# A nanobody against a Lactobacillus thioredoxin

The binder covers a surface of the Lactobacillus thiol reductase thioredoxin made up of a strand, the loops near it and parts of the flanking helices. It is a 117-residue nanobody, numbered sequentially along its chain, as is the target. All structures here are computed, and the effect of each edit is predicted rather than measured.

Target: MNAKKADHLFTKKDRKDRYLYIGRPTCYYCRQYSPVLKDFSKLIKHKLYYLDVSASSKNDSYAFDVLQIPGTPTVMRINNGDVANAWVGGGKSASELYSFLKNN

Starting binder: QVQLQESGGGLVQPGGSLRLSCAASGSISSNDVVGWYRQAPGKQREPVAISYSEDEIYYAEPVKGRFTISRDNAQNKVYLQMNSLKPEDTAVYYCWLFSLSLSKFSWGQGTQVTVSS

The two are predicted to dock like this:
Amino acid sequence: MNAKKADHLFTKKDRKDRYLYIGRPTCYYCRQYSPVLKDFSKLIKHKLYYLDVSASSKNDSYAFDVLQIPGTPTVMRINNGDVANAWVGGGKSASELYSFLKNN
Amino acid sequence: QVQLQESGGGLVQPGGSLRLSCAASGSISSNDVVGWYRQAPGKQREPVAISYSEDEIYYAEPVKGRFTISRDNAQNKVYLQMNSLKPEDTAVYYCWLFSLSLSKFSWGQGTQVTVSS
Repeated sequence: MNAKKADHLFTKKDRKDRYLYIGRPTCYYCRQYSPVLKDFSKLIKHKLYYLDVSASSKNDSYAFDVLQIPGTPTVMRINNGDVANAWVGGGKSASELYSFLKNN
Repeated sequence: QVQLQESGGGLVQPGGSLRLSCAASGSISSNDVVGWYRQAPGKQREPVAISYSEDEIYYAEPVKGRFTISRDNAQNKVYLQMNSLKPEDTAVYYCWLFSLSLSKFSWGQGTQVTVSS
């Protein structure tokens, strides 16, 4: 998805959880985390949205300048227009990631 | 938005130690996520250590057993103790924080660590 579509996730005020993965294909830690994110997408029973920061300068500036993430990989739970929780750096299993992101 | 300021970087010999500090301008709660990233010249940022809560901590593989993240929520500080330093640890180290109450990330300007061979 692009930055415009990612920003649209924050306009939703329906109090439903949405999950955004921010990464890039050349990121070592992103590649290592990819199998976990596939399993995670099955656990959330929703679409896991993906913002590729390498796809355009607009995607890069949205992630790092607007959302101010510290780096990739980052997975966010978005609810009611806000970042309700976030996980940075990888390392958790799919079930651990799900439990962490839900516990806010 | 919380503002972060790193300190404690410098030049150190291989095998030496450094302690990095990160001062936050606002409160750090026990549920806030704090961490350190590093970036060497010409390389991408990589995670170093992440405290998901006071007791749930992740370390990147290259630093396991050598680096320790800690926090002092009463003083709004985060620390990175770096032992057994190697030339490959040379990088700019960035502190970052995800504030659950503000639903926002913050990160600092970085501090240079140089390990001479």

Initially, the binder's CDR3 lies across the target's V83–V88 strand and Q68–P70 loop, while CDR2 meets the target's W87, V88, K92 and F100. Each variant is compared with its parent, the best design up to that point.

## CDR3 across the strand and loop

With L100M and F105L, the binder's predicted hold on the target loosens. In the parent, binder L100 rests on target N85, and F105 lies against the target's Q68, I69, P70, M76, A86 and V88. The variant has no reliable pose. Leucine may cover this broad patch less well than a ring, but the edits cannot be separated, and both are dropped.

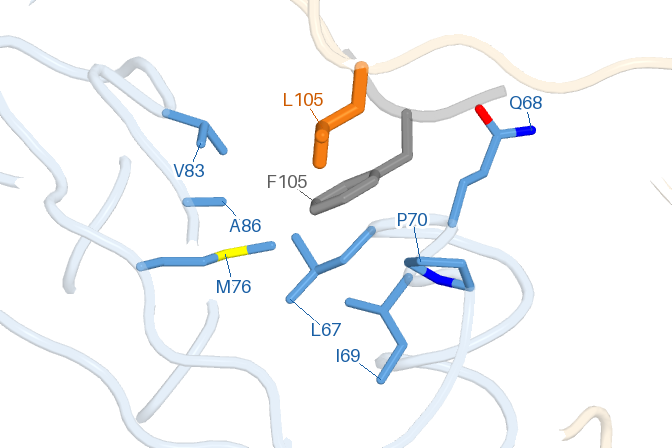
F105L beside target Q68, I69, P70, M76 and A86, with the old side chain gray, the new one orange and the target's residues blue. These views use one predicted model apiece and draw its polar contacts as dashes; only those that persist from model to model count as bonds in the text.

By the model's reckoning, the V33I and W96H variant is a weaker binder than the parent. Binder V33, in CDR1, only grazes target F100, while binder W96 sits against target P70 and V88. Histidine offers less nonpolar surface and isoleucine adds bulk, but without a dependable pose neither can be singled out. The parent stays.

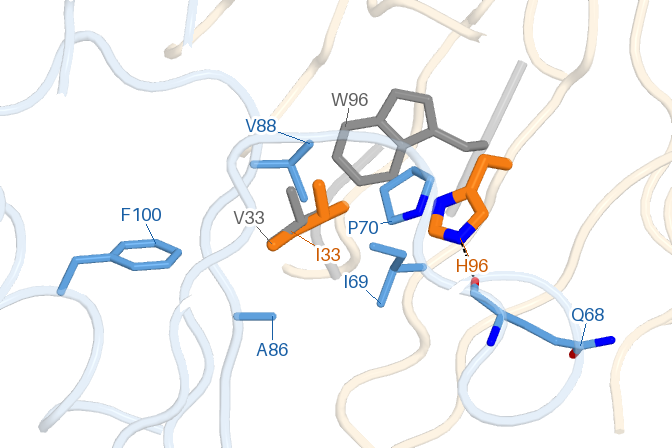
W96H and V33I with target P70, V88 and F100.

For the binder carrying S103L, the predicted association is disfavored relative to the parent. Binder S103 hydrogen-bonds to the backbone of target V83, and the variant cannot be placed with confidence. A bulky side chain may hinder this close approach to the strand, and the edit is discarded.

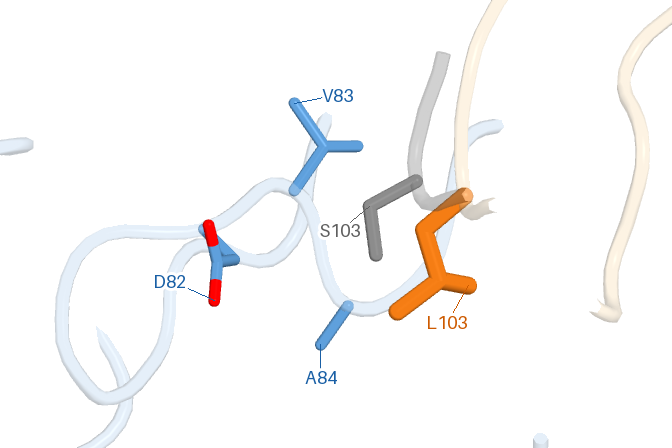
S103L beside target D82, V83 and A84.

With W96H and S103G in place, predicted binding is stronger than for the parent. Binder H96 keeps the contact with target P70, gives up V88 and adds a hydrogen bond to the backbone of Q68. Binder G103 bonds backbone to backbone with target V83.

The pose also shifts. Binder F105 gains target V83 and binder W107 gains target P70, while the binder's Q1, Q44 and P47 lose contacts with the target's Q68, R24 and Y29, respectively. Glycine's flexibility may help CDR3 settle against the strand, though neither edit is tested alone. Both are carried forward.

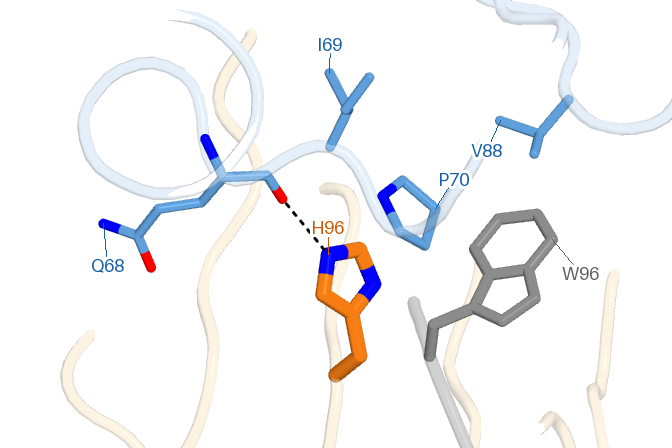
W96H with target Q68, I69, P70 and V88.

With F105M, the modelled hold loosens sharply. Binder F105 now touches the target's L67, Q68, I69, P70, M76, V83 and A86, whereas the methionine variant yields no trustworthy pose. A flexible chain probably fills this largely nonpolar site less well than a flat, rigid ring. Phenylalanine stays.

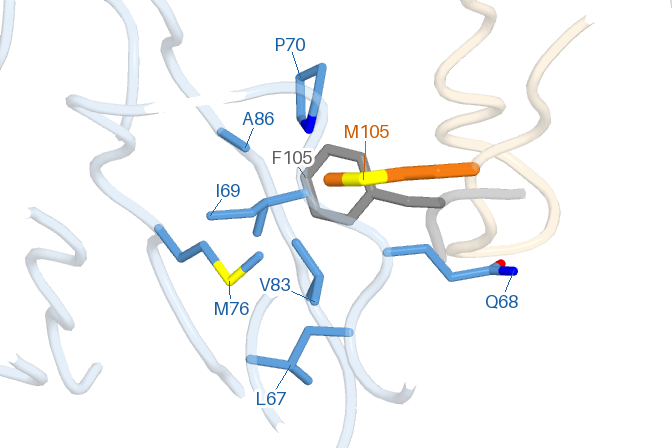
F105M among target L67, I69, P70, M76, V83 and A86.

The F98T variant is computed to be a much weaker binder than the parent. Binder F98 lies on target V83, N85 and A86, and with threonine the model finds no convincing arrangement. The short, partly polar side chain likely leaves this stretch of strand poorly covered, so the edit is dropped.

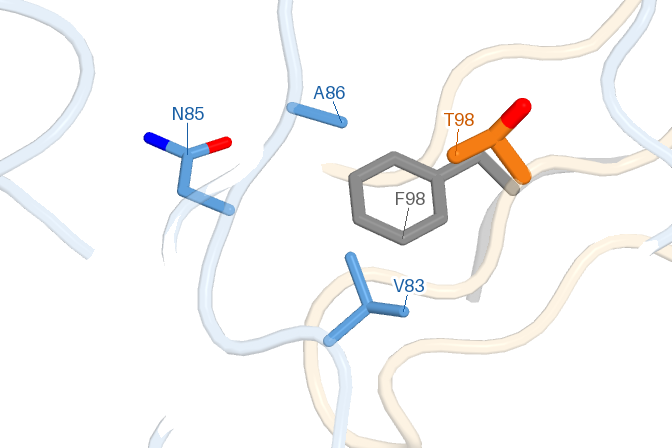
F98T, laid onto the earlier design's pose, beside target V83, N85 and A86.

## CDR2 at the target's W87

For the binder carrying Y52L, the predicted association is strongly disfavored. In the current parent, binder Y52 rests against target W87, and the leucine variant has no reliable pose. A branched aliphatic group may be a poor substitute for a flat ring beside the indole. The parent is kept.

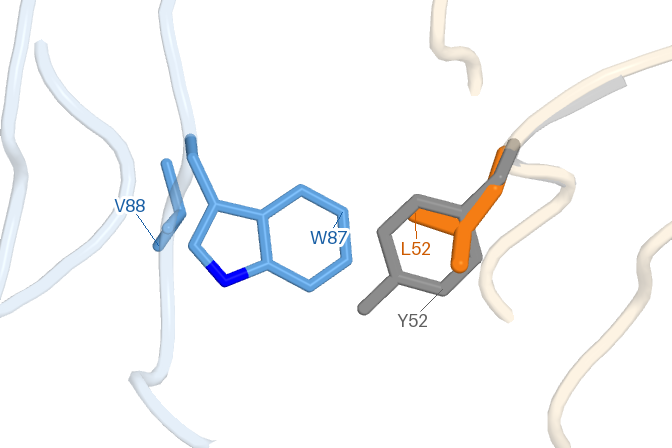
Y52L, laid onto the earlier design's pose, beside target W87 and V88.

With Y52P in place, predicted binding is much weaker than for the parent. Proline removes the aromatic ring that meets target W87 and restricts the binder's backbone, which may distort CDR2. The complex is too uncertain to show new contacts, and the edit is set aside.

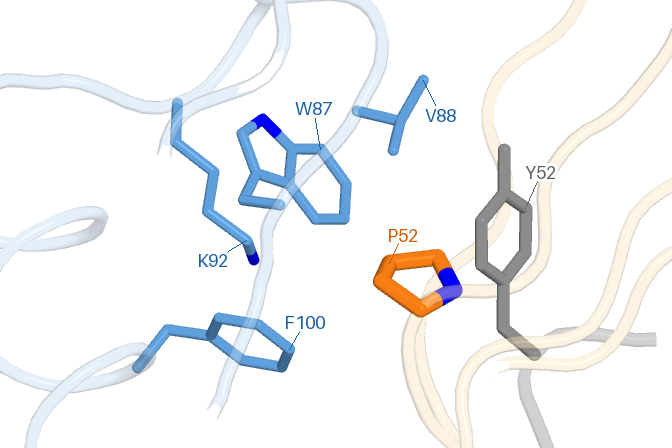
Y52P with target W87, V88, K92 and F100.

With Y52H, the predicted hold tightens greatly. Binder H52 lies against target W87 just as tyrosine does, so the contacts alone do not explain the gain. One possibility is that a smaller, polar aromatic ring fits the space more comfortably. This variant becomes the parent.

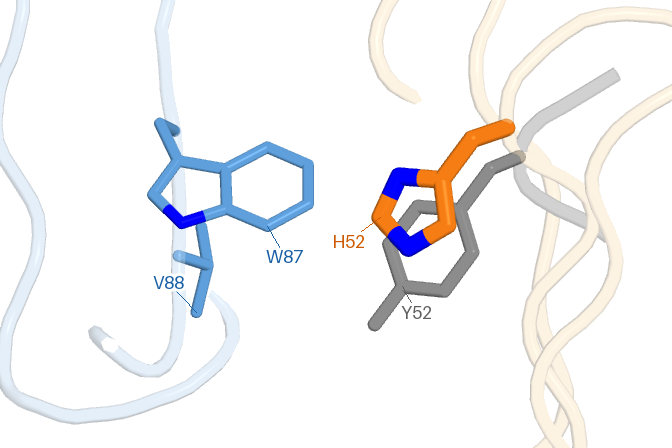
Y52H beside target W87 and V88.

## CDR3 and CDR2 along the strand

By the model's reckoning, the F98L and F105Y variant is a far weaker binder than the parent. The edits shrink the binder's side chain over target V83, N85 and A86 and add a hydroxyl to the ring lying by target I69 and M76. Burying that hydroxyl could be costly, but no dependable pose emerges and this variant cannot separate the two. It is discarded.

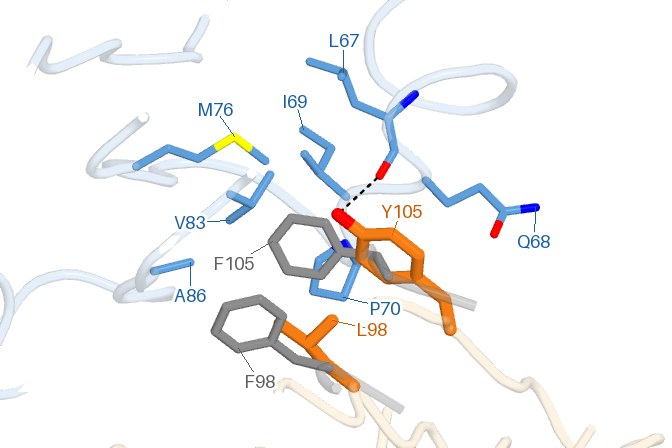
F105Y and F98L with target I69, P70, M76, V83 and A86.

For the binder carrying H52Y and L100A, the computed association is heavily disfavored. The first edit restores tyrosine beside target W87, the second trims the leucine touching target N85, and the pose becomes uncertain. Undoing Y52H could account for the decline by itself, so little is learned about alanine. Neither edit is kept.

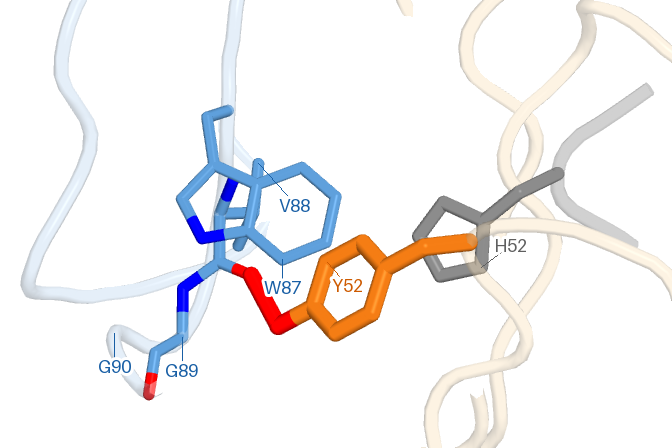
H52Y beside target W87, V88, G89 and G90.

With L100I in place, predicted binding is weaker than for the parent. Binder L100 rests on target N85, whereas isoleucine only brushes N85 and N104. Branching closer to the backbone seems to give a looser fit in this parent, which is retained.

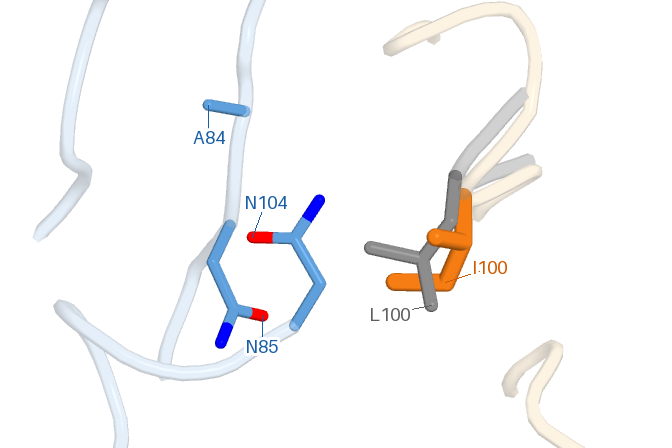
L100I with target A84, N85 and N104.

With L102D, the modelled hold loosens severely. Binder L102 makes only a glancing contact with target D82, and the variant cannot be placed reliably. Aspartate would set one negative charge near another, so repulsion is a plausible cause. Leucine stays.

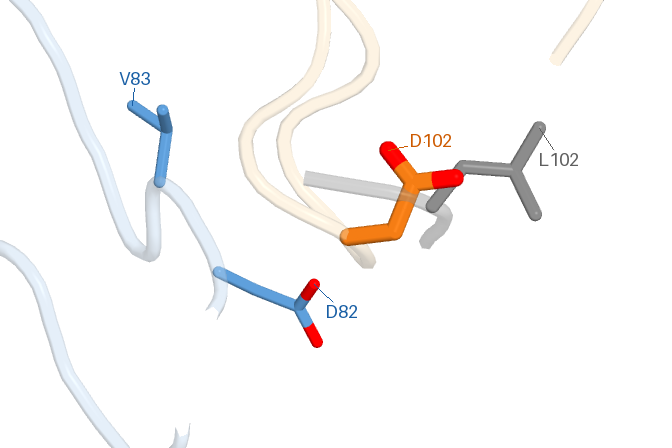
L102D, laid onto the earlier design's pose, beside target D82 and V83.

The L100G variant is predicted to be a far weaker binder than the parent. Glycine removes the binder's side chain that meets target N85, and no credible pose remains. Lost packing and a floppier CDR3 may both contribute, and the edit is dropped.

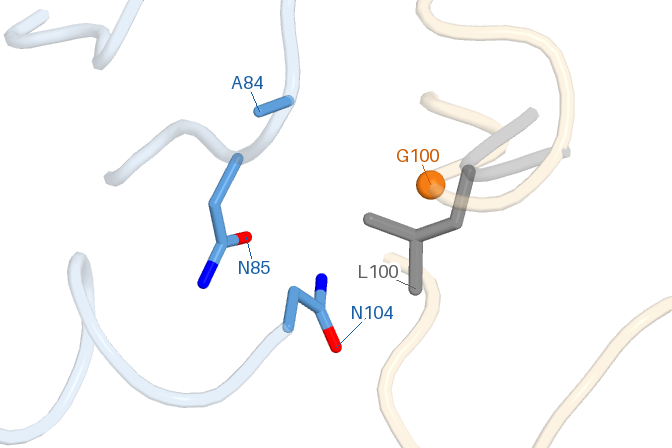
L100G with target A84, N85 and N104.

For the binder carrying H52W, the predicted association is strongly disfavored. Binder H52 sits against target W87, while the tryptophan variant has no settled pose. Together with the tyrosine result, this suggests that aromatic character is not enough and that the ring should be small. Histidine stays.

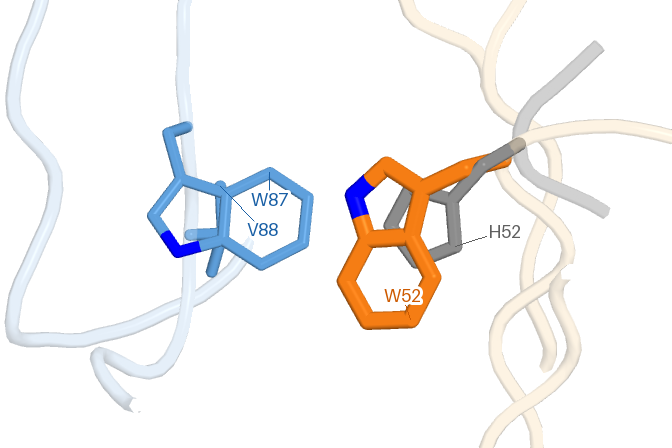
H52W beside target W87 and V88.

With F98L alone, predicted binding is stronger than for the parent. Binder L98 covers the same target residues as phenylalanine: V83, N85 and A86. Elsewhere, binder H52 gains packing against target V88 and F100 and a hydrogen bond to the V88 backbone, while binder L100 loses its packing on target N85.

Leucine may keep the nonpolar cover that threonine lacks while letting CDR2 seat more closely. The result also points to F105Y as the damaging edit in the earlier pair, made on the same parent. F98L is carried forward.

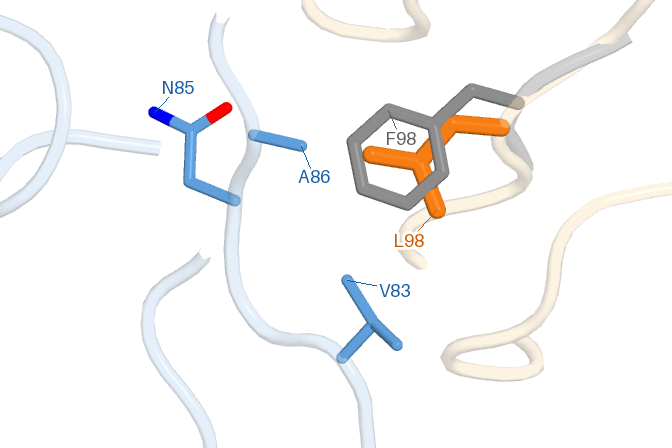
F98L over target V83, N85 and A86.

## The loops around V88, K92 and N104

With N31A and I50K, the predicted hold loosens sharply. Binder N31, in CDR1, touches target N104, and binder I50, in CDR2, rests on target V88. Lysine would press a charge against nonpolar valine, while alanine shortens the reach toward N104. The variant lacks a reliable pose and either edit could be responsible, so both are dropped.

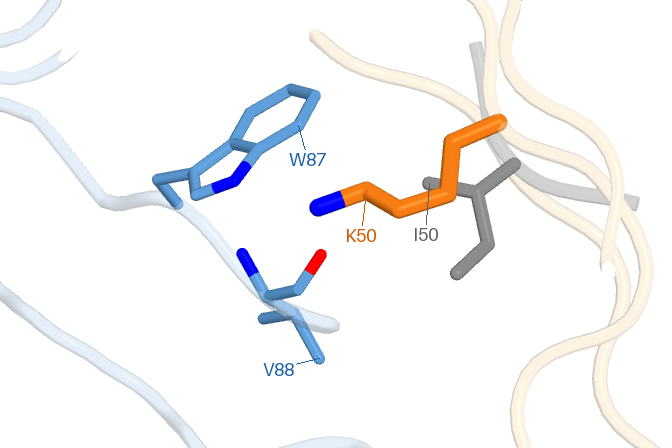
I50K beside target W87 and V88.

By the model's reckoning, the H52K and G103T variant is a much weaker binder than the parent. Binder H52 lies against target W87, V88 and F100 and bonds to the V88 backbone, while binder G103 pairs with the backbone of target V83. A flexible cation could disturb the first site and a branched side chain the second. The uncertain pose cannot distinguish them, and the parent stays.

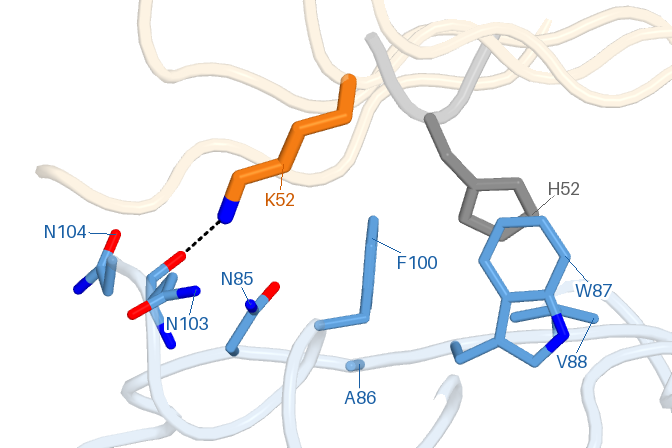
H52K with target A86, W87, V88 and F100.

For the binder carrying E56D and L100I, the predicted association is favored over the parent. Binder D56 keeps the salt bridge that glutamate makes with target K92 and adds packing against W87. Binder L100 rests on target N104 in this parent, whereas I100 only skims A84, N85 and N104.

The shorter acid is the likelier source of the gain, since L100I alone is unfavorable in an earlier parent. That remains an inference, because the background differs and E56D is not tested alone. Both edits are kept.

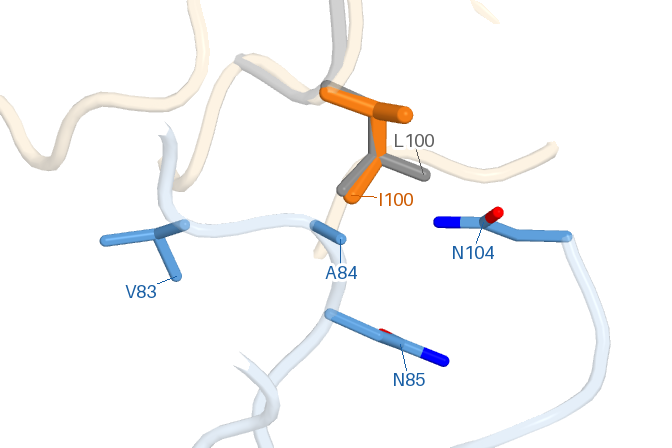
L100I with target V83, A84, N85 and N104.

## The assembled interface

This last variant is the best overall. It carries Y52H, E56D, W96H, F98L, L100I and S103G, has a confidently modelled interface, and is predicted to bind far better than the starting design.

Final binder: QVQLQESGGGLVQPGGSLRLSCAASGSISSNDVVGWYRQAPGKQREPVAISHSEDDIYYAEPVKGRFTISRDNAQNKVYLQMNSLKPEDTAVYYCHLLSISLGKFSWGQGTQVTVSS

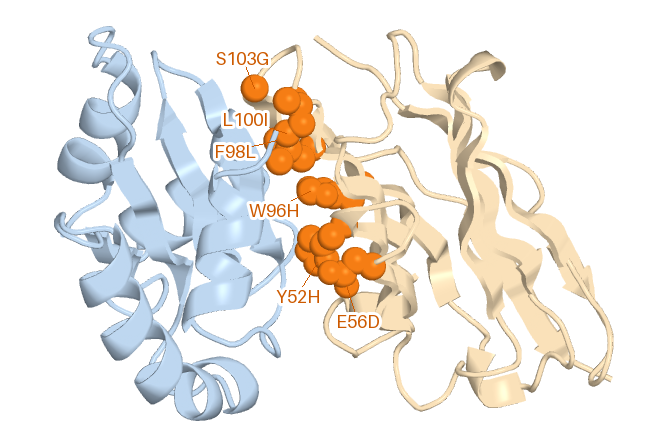
The whole final complex, with the target pale blue, the binder pale orange and the side chains that differ from the start as orange spheres.

## What the target wants from a binder

The predictions favor phenylalanine at binder position 105, against the target's L67, Q68, I69, M76, V83 and A86, and a medium-sized nonpolar leucine at 98, over V83, N85 and A86. At binder position 52 they favor histidine, a compact ring that meets target W87, V88 and F100 and bonds to the V88 backbone.

Binder H96 and G103, favored as a pair, hydrogen-bond to the backbone of target Q68 and V83. The best design also keeps a nonpolar I50 on target V88, a short acid at 56 opposite target K92, and an aliphatic side chain at 100.

In the binder, the predictions argue against methionine and probably tyrosine at 105, threonine at 98, and leucine, proline or larger rings at 52. They also disfavor glycine at 100, a bulky leucine at 103, and an acid at 102 beside target D82.